What a nanobody needs at the helix-and-loop face of a YkuS family protein

The surface the binder covers on its target, a YkuS family protein from Proteinivoraceae, is a patch of helix and loop that includes the chain's last residue. It mixes acidic side chains with small, greasy and polar ones, so no single kind of chemistry suits all of it. The binder is a nanobody, a single antibody domain that reaches its target mainly through three loops, CDR1, CDR2 and CDR3.

Target sequence: MRNIVAVEDGLTDVKQALENAGFKTVNLSQNVTNPVAVVVTGMDENFLGMQTVTNEVPVIDCRALTAEQVVEEVQRRIVH
Starting nanobody: EVQLVESGGGLVQAGGSLRLSCVASGIDISDDNLAWYRQPPGNERDWVATIYKENAHYADSVKGRFTVSRDNAKNTLYLQMNSLEPEDTATYYCWDYDNNIWGQGTLVTVSS

Predicted starting complex, target first:
Amino acid sequence: MRNIVAVEDGLTDVKQALENAGFKTVNLSQNVTNPVAVVVTGMDENFLGMQTVTNEVPVIDCRALTAEQVVEEVQRRIVH
Amino acid sequence: EVQLVESGGGLVQAGGSLRLSCVASGIDISDDNLAWYRQPPGNERDWVATIYKENAHYADSVKGRFTVSRDNAKNTLYLQMNSLEPEDTATYYCWDYDNNIWGQGTLVTVSS
């Protein structure tokens, strides 16, 4: 499956929910190119700097979302 | 040739129901991550529903009214749409995430 979501380290429930929905997940700390979405627990300058190749890739801040809501937001935000 | 072909669209009164079909040819979609999207007139394409294995997810605007399903024997994805509202008027597309293939769309018009 080529639909990879990059997820901030430590978001185990979010990763499991995304896998159950048919996405593959990788840790954001890995050197991932061309994910379909990025999930973080906040937007700081370090993450924004790492997003120079992500102008077309949705970035979801999951702080106010359940793992299931993150899955739905990823589905909603993916552009095709 | 690989393609997805939607059908089942048409004109329906508010409160009515329609069932959309998306038939795949040239590929087997049995294990694929599949979705329905819709594009209202003059607007961007919006996600409607996704199905992967037994797991289905829905946009808030259609929860409780729409049901996505698949029939692997017929290589077909379905969208059952109940309690239709004028806001559901759109061209509906099926999409295979795994193969990055879109159908050509089927128009649904819901009249008040």

Both chains are numbered sequentially from their first residue. No assay stands behind this account: the structures are computed, and every effect on binding is a model's prediction.

In the starting model, the target's helices offer N20, A21, E68, V71, E72, Q75 and R76, and its loops offer G22, I78 and H80. The binder's N33 in CDR1 hydrogen-bonds to the backbone of A21. From CDR2, T50 hydrogen-bonds to Q75, Y52 lies against N20, A21 and G22, N55 bonds to the backbone of N20, and H57 bonds to E68. In the framework, W47 covers E72, Q75 and R76, while K63 forms a salt bridge with E72. CDR3 brings W95 to H80 and Y97 to Q75 and I78. This design is the first reference, and each variant is compared with the best design so far.

Q: Y97 sits in CDR3. What happens with the mutation Y97F, which keeps the ring and removes the hydroxyl?

A: The variant performs on a par with the reference in silico, so the reference stays. Y97 hydrogen-bonds to the target's Q75 and packs against Q75 and I78. F97 has no such bond, but rests on N3, F23 and I78. Nearby, the binder's W95 and W102 lose H80, while Y37 and W102 pick up V79. Perhaps the added greasy contact offsets the lost polar one.

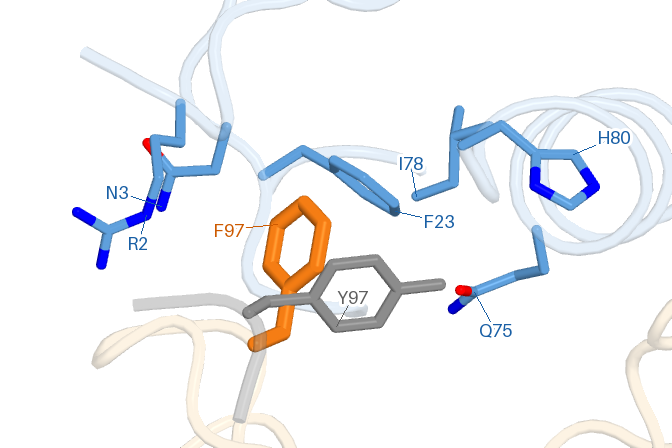
Close-up of Y97F, with the old side chain in gray, the new one in orange and target residues including N3, F23, Q75, I78 and H80 in blue. These views use one predicted model apiece and draw its polar contacts as dashes; some don't hold up in repeat predictions, and the text doesn't count them.

Q: Now three mutations in CDR3 together: W95Q, Y97T and N100W. Does moving the large ring along the loop help or hurt?

A: This variant underperforms the reference in silico, and the reference is kept. W95 had packed on H80 and Y97 had engaged Q75 and I78, while N100 had no lasting contact. The model cannot place the new side chains with confidence, so their contacts can't be read. Exchanging greasy W95 for polar glutamine may weaken the hold on H80, but the three effects cannot be separated.

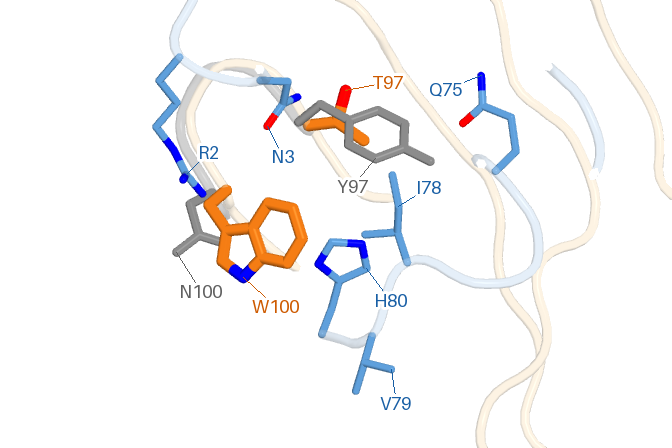
Close-up of N100W and Y97T laid onto the earlier design's pose, near the target's N3, Q75, I78 and H80.

Q: What if all three loops change at once, with N33I in CDR1, Y58K in CDR2 and W95S in CDR3?

A: The reference outperforms this variant in silico and remains in place. N33 had bonded to the backbone of A21, W95 had covered H80, and Y58 had only a marginal contact with E72. The variant's own interface is too uncertain to interpret. Isoleucine cannot make the side-chain hydrogen bond that asparagine made, which may contribute, though no one mutation can be singled out.

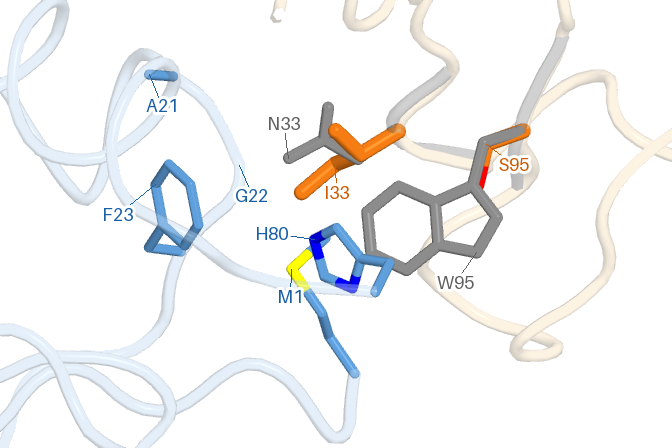
Close-up of N33I and W95S laid onto the earlier design's pose, near the target's A21, G22, F23 and H80.

Q: Y58 lies in CDR2. What does Y58E do on its own, trading a ring for a negative charge?

A: It underperforms in silico, and the reference does not change. Y58 only grazes the target's E72, so little direct contact was at stake, and the model gives no dependable position for E58. A likely reason is charge: a second acid close to E72 would be repelled, and the binder's D60 already sits near that residue.

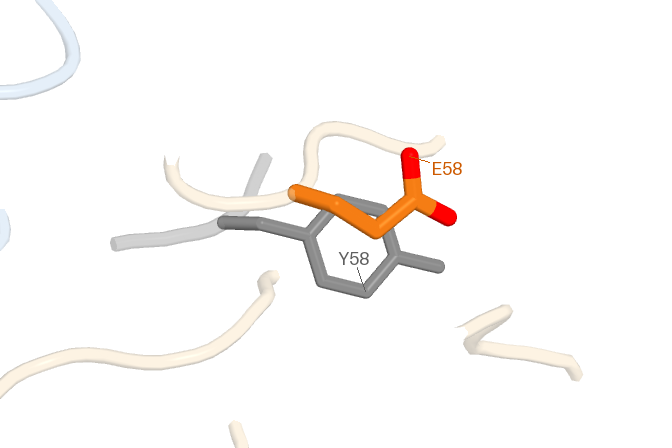
Close-up of Y58E, where no target residue is close enough to be drawn.

Q: Consider N33M in CDR1, T50N in CDR2 and D98K in CDR3, made together. Which way does the prediction go?

A: Downward: the variant underperforms the reference in silico and is set aside. The old N33 bonded to the backbone of A21, T50 bonded to Q75 and packed on it, and D98 made slight contact with M1 and R2. None of the replacements has a trustworthy modelled position. Lysine beside the target's R2 would set like charges together, a plausible penalty, but the blame can't be divided among the three.

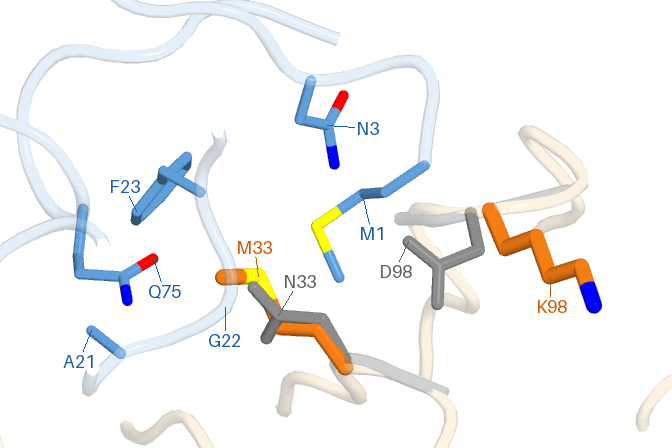
Close-up of N33M and D98K laid onto the earlier design's pose, near the target's M1, A21, G22, F23 and Q75.

Q: At the same CDR1 position, what does N33Q do, keeping the amide but lengthening the side chain?

A: N33Q outperforms the reference in silico and becomes the new reference. Asparagine's hydrogen bond to the backbone of A21 is kept by glutamine, which also packs on G22 and F23. The extra length probably lets the side chain reach more of the loop without giving up its polar end.

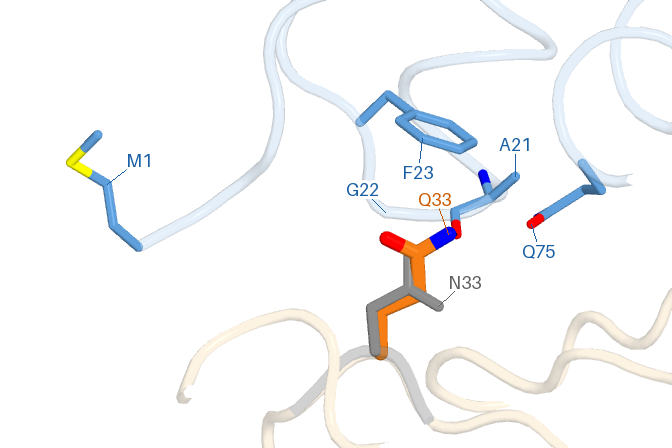
Close-up of N33Q, near the target's A21, G22, F23 and Q75.

Q: With Q33 in place, what follows from W95L in CDR3, a smaller side chain that is still greasy?

A: The variant outperforms the reference in silico, so L95 is carried forward alongside Q33. W95 both hydrogen-bonded to H80 and packed on it; L95 keeps only the packing. It may be that a compact greasy side chain is enough here, although the contacts alone do not show why losing a hydrogen bond should be an improvement.

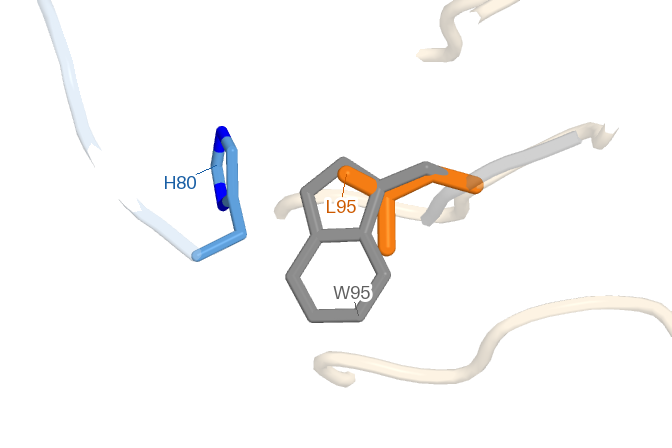
Close-up of W95L beside the target's H80.

Q: H57 is in CDR2. Does H57Y, which brings a larger ring, change the prediction?

A: Hardly at all: it matches the reference in silico, and H57 stays. The histidine bonds to E68 and packs on V71 and E72. Tyrosine gives up the contacts with both acids and packs on A21 and V71 instead. The inference is a trade, with greasy contact making up for lost polar contact.

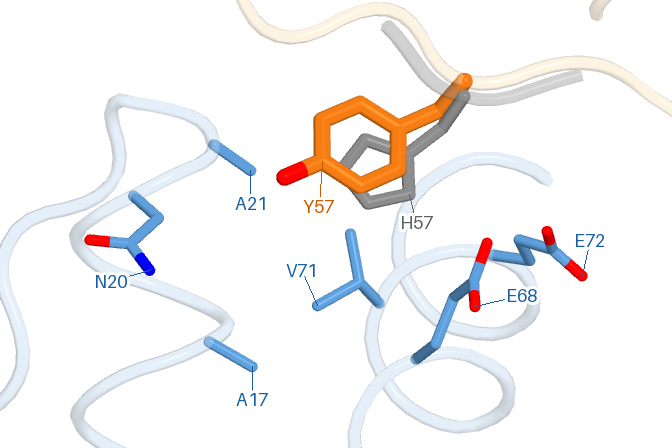
Close-up of H57Y, near the target's A21, E68, V71 and E72.

Q: What becomes of the design with Q33V in CDR1 and Y52L and Y58N in CDR2?

A: It falls far behind, underperforming the reference in silico by a wide margin, and is not kept. Q33 had bonded to the backbone of A21 and packed on G22 and F23. Y52, which in this reference hydrogen-bonds to R2, also packed on A21 and G22. Y58 had little contact to lose. The variant's contacts are not reliably modelled. Valine and leucine both lack polar groups to replace the lost hydrogen bonds, a probable cost, but the shares remain unknown.

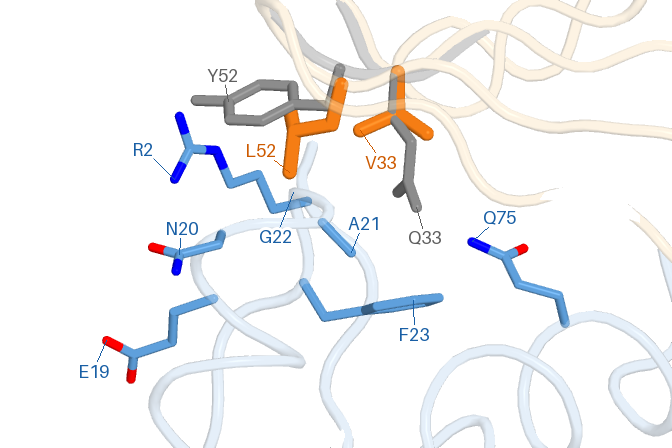
Close-up of Y52L and Q33V laid onto the earlier design's pose, near the target's R2, N20, A21, G22 and F23.

Q: And T50I with Y52R in CDR2, plus D98G in CDR3?

A: Again the variant underperforms by a large margin in silico, and the reference holds. It had T50 bonded to Q75, Y52 bonded to R2 and packed on A21 and G22, and D98 joined to M1 backbone to backbone. No replacement settles into a pose the model trusts. Arginine at 52 would bring a positive charge towards the target's R2, which may be one source of trouble among three.

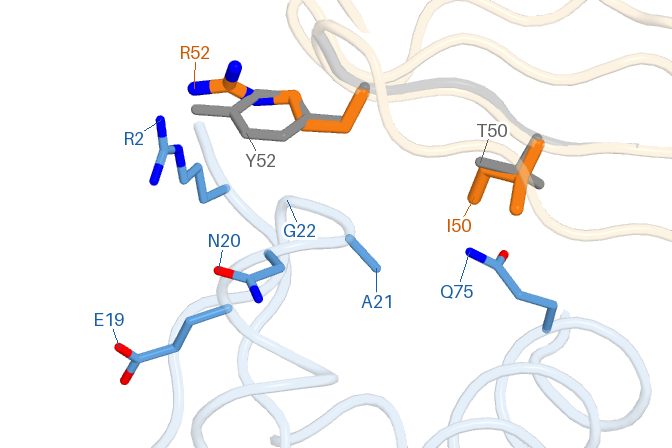
Close-up of Y52R and T50I laid onto the earlier design's pose, near the target's R2, A21, G22 and Q75.

Q: Back in CDR3, can Y97Q do the tyrosine's work with a polar side chain that has no ring?

A: The prediction says no: Y97Q far underperforms the reference in silico and is dropped. Y97 bonds to Q75 and packs on Q75, I78 and H80, whereas the model is unsure where Q97 goes. Glutamine can still hydrogen-bond, so losing polarity is not the answer, and the contacts offer no firm reason for so large a drop.

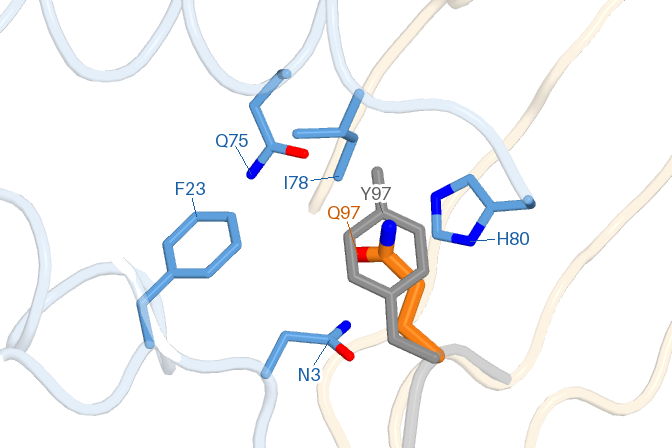
Close-up of Y97Q laid onto the earlier design's pose, near the target's F23, Q75, I78 and H80.

Q: H57 faces acids on the target. What does H57R do there?

A: It underperforms heavily in silico, and H57 is retained. The histidine bonds to E68 and packs on V71 and E72; R57 has no well-defined modelled contacts. On charge alone, arginine should suit E68 and E72, so simple electrostatics points the other way, and the result goes unexplained.

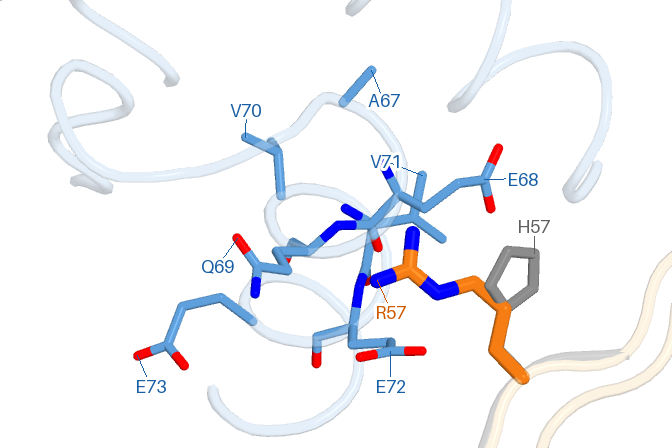
Close-up of H57R laid onto the earlier design's pose, near the target's E68, V71 and E72.

Q: What does Q33Y do in CDR1, putting a ring where the amide was?

A: The variant trails the reference by a wide margin in silico, and Q33 stays. Glutamine bonds to the backbone of A21 and packs on G22 and F23, but the model cannot settle Y33 against them. The loss of the amide is the likeliest reason, since both N33 and Q33 use one to reach A21.

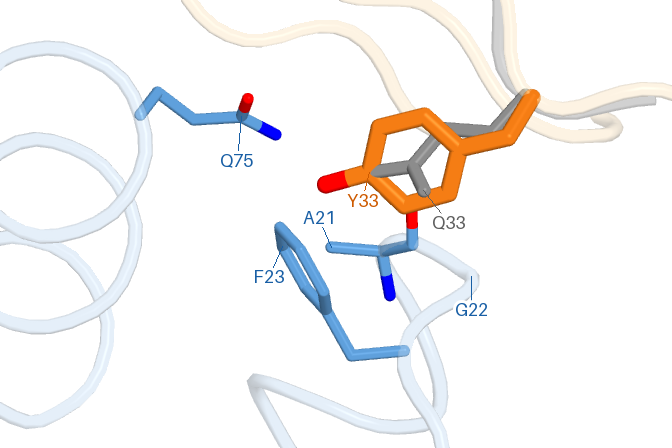
Close-up of Q33Y laid onto the earlier design's pose, near the target's A21, G22, F23 and Q75.

Q: Y52 is in CDR2. What if Y52S leaves a hydroxyl but takes away the ring?

A: Y52S far underperforms in silico and is not adopted. Y52 bonds to R2 and packs on A21 and G22, and the modelled position of S52 is too doubtful to yield contacts. Serine is probably too small to cover that surface.

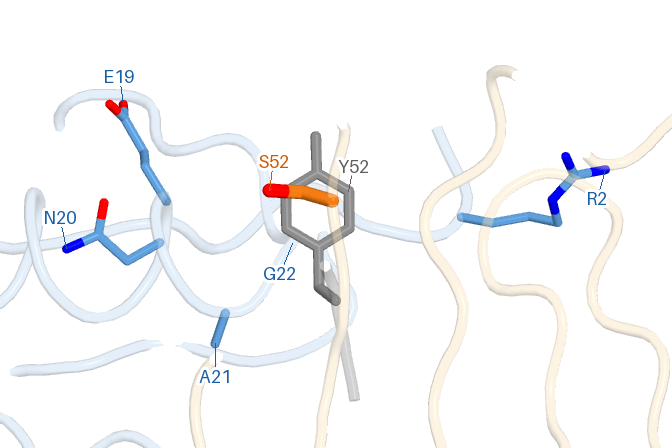
Close-up of Y52S, near the target's R2, N20, A21 and G22.

Q: Then what of Y52F, which leaves the ring but takes away the hydroxyl?

A: This too underperforms by a wide margin in silico, so Y52 remains. Here the new contacts are readable: F52 packs on N20, A21 and G22, but the hydrogen bond to R2 is gone. With the packing intact, the missing hydroxyl is the natural suspect.

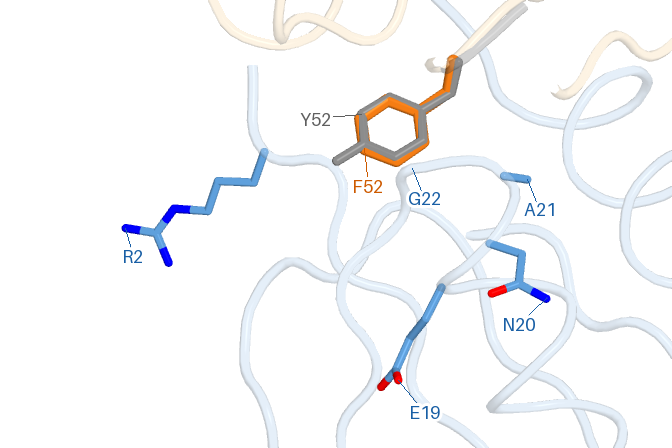
Close-up of Y52F, near the target's R2, N20, A21 and G22.

Q: Three mutations arrive together: H57Y in CDR2, with Y97T and N99Y in CDR3. What is their joint effect?

A: Together they outperform the reference in silico, and all three are carried forward. Y57 packs on A21 and V71 in place of H57's contacts with E68, V71 and E72. T97 keeps only the packing on H80, losing Q75 and I78. Position 99 has no lasting contact before or after. Elsewhere, D98 gains packing on R2, while Q33 loses G22 and F23. H57Y alone made little difference, but neither Y97T nor N99Y is tested alone, and the contacts do not account for the gain.

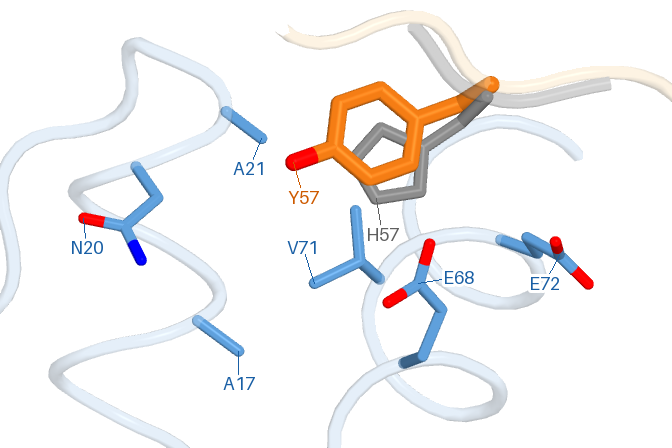
Close-up of H57Y, near the target's A21, E68, V71 and E72.

Q: D98 is in CDR3, next to the new T97 and Y99. What does D98F do?

A: It far underperforms the reference in silico, which therefore keeps D98. The aspartate shares a backbone-to-backbone hydrogen bond with M1 and packs on R2; F98 has no modelled position worth relying on. Phenylalanine removes a negative charge beside the target's positive R2, which may explain part of the drop.

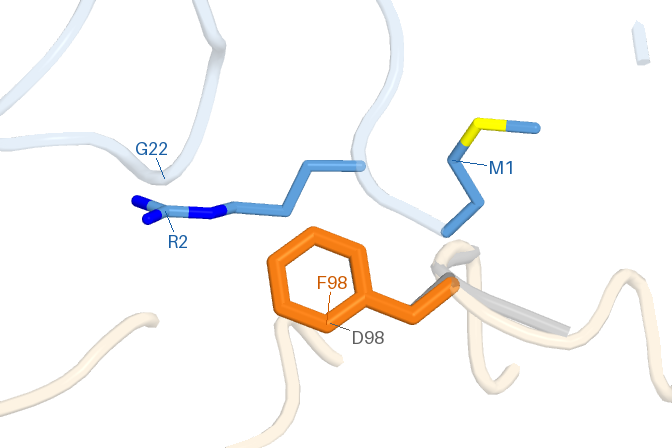
Close-up of D98F laid onto the earlier design's pose, near the target's M1, R2 and G22.

The best design is therefore the last reference, carrying N33Q, H57Y, W95L, Y97T and N99Y. It far outperforms the starting nanobody in silico, and its interface is modelled with confidence.

Final nanobody: EVQLVESGGGLVQAGGSLRLSCVASGIDISDDQLAWYRQPPGNERDWVATIYKENAYYADSVKGRFTVSRDNAKNTLYLQMNSLEPEDTATYYCLDTDYNIWGQGTLVTVSS

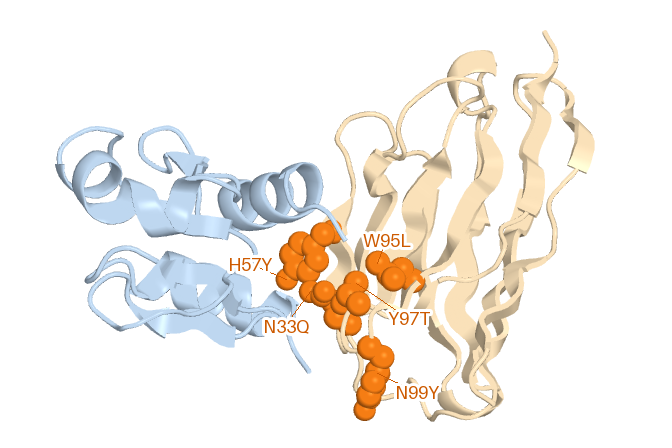
The whole final complex, with the target in pale blue, the binder in pale orange and the side chains that differ from the start as orange spheres.

What, then, does this target want from a binder? The predictions favor an amide at position 33, long enough to bond to the backbone of A21: glutamine outperforms asparagine, and tyrosine fails there alone, as do isoleucine, methionine and valine in company. They favor tyrosine at 52, where both ring and hydroxyl appear to count, since neither phenylalanine nor serine can stand in for it.

At 95, a greasy side chain against H80 is favored, with leucine ahead of tryptophan; the polar choices, glutamine and serine, did poorly, though only in combinations. At 98, aspartate beside R2 is favored over phenylalanine, and lysine and glycine also sat in losing combinations. Position 57 accepts histidine or tyrosine but not arginine.

Position 97 depends on its surroundings. Phenylalanine matched tyrosine in the starting design, glutamine did badly later, and threonine appeared in both a losing and a winning combination. At 58, an added acid near E72 is best avoided. T50 keeps its bond to Q75 in the final model, but its replacements were never tried alone. W47, N55 and K63 were never changed, so their contacts with the helices are reasonable to preserve rather than proven essential.

The broad lesson is to match each part of the patch separately: polar reach towards A21, a tyrosine over A21 and G22 that also bonds to R2, an acid near R2, and a greasy contact at H80.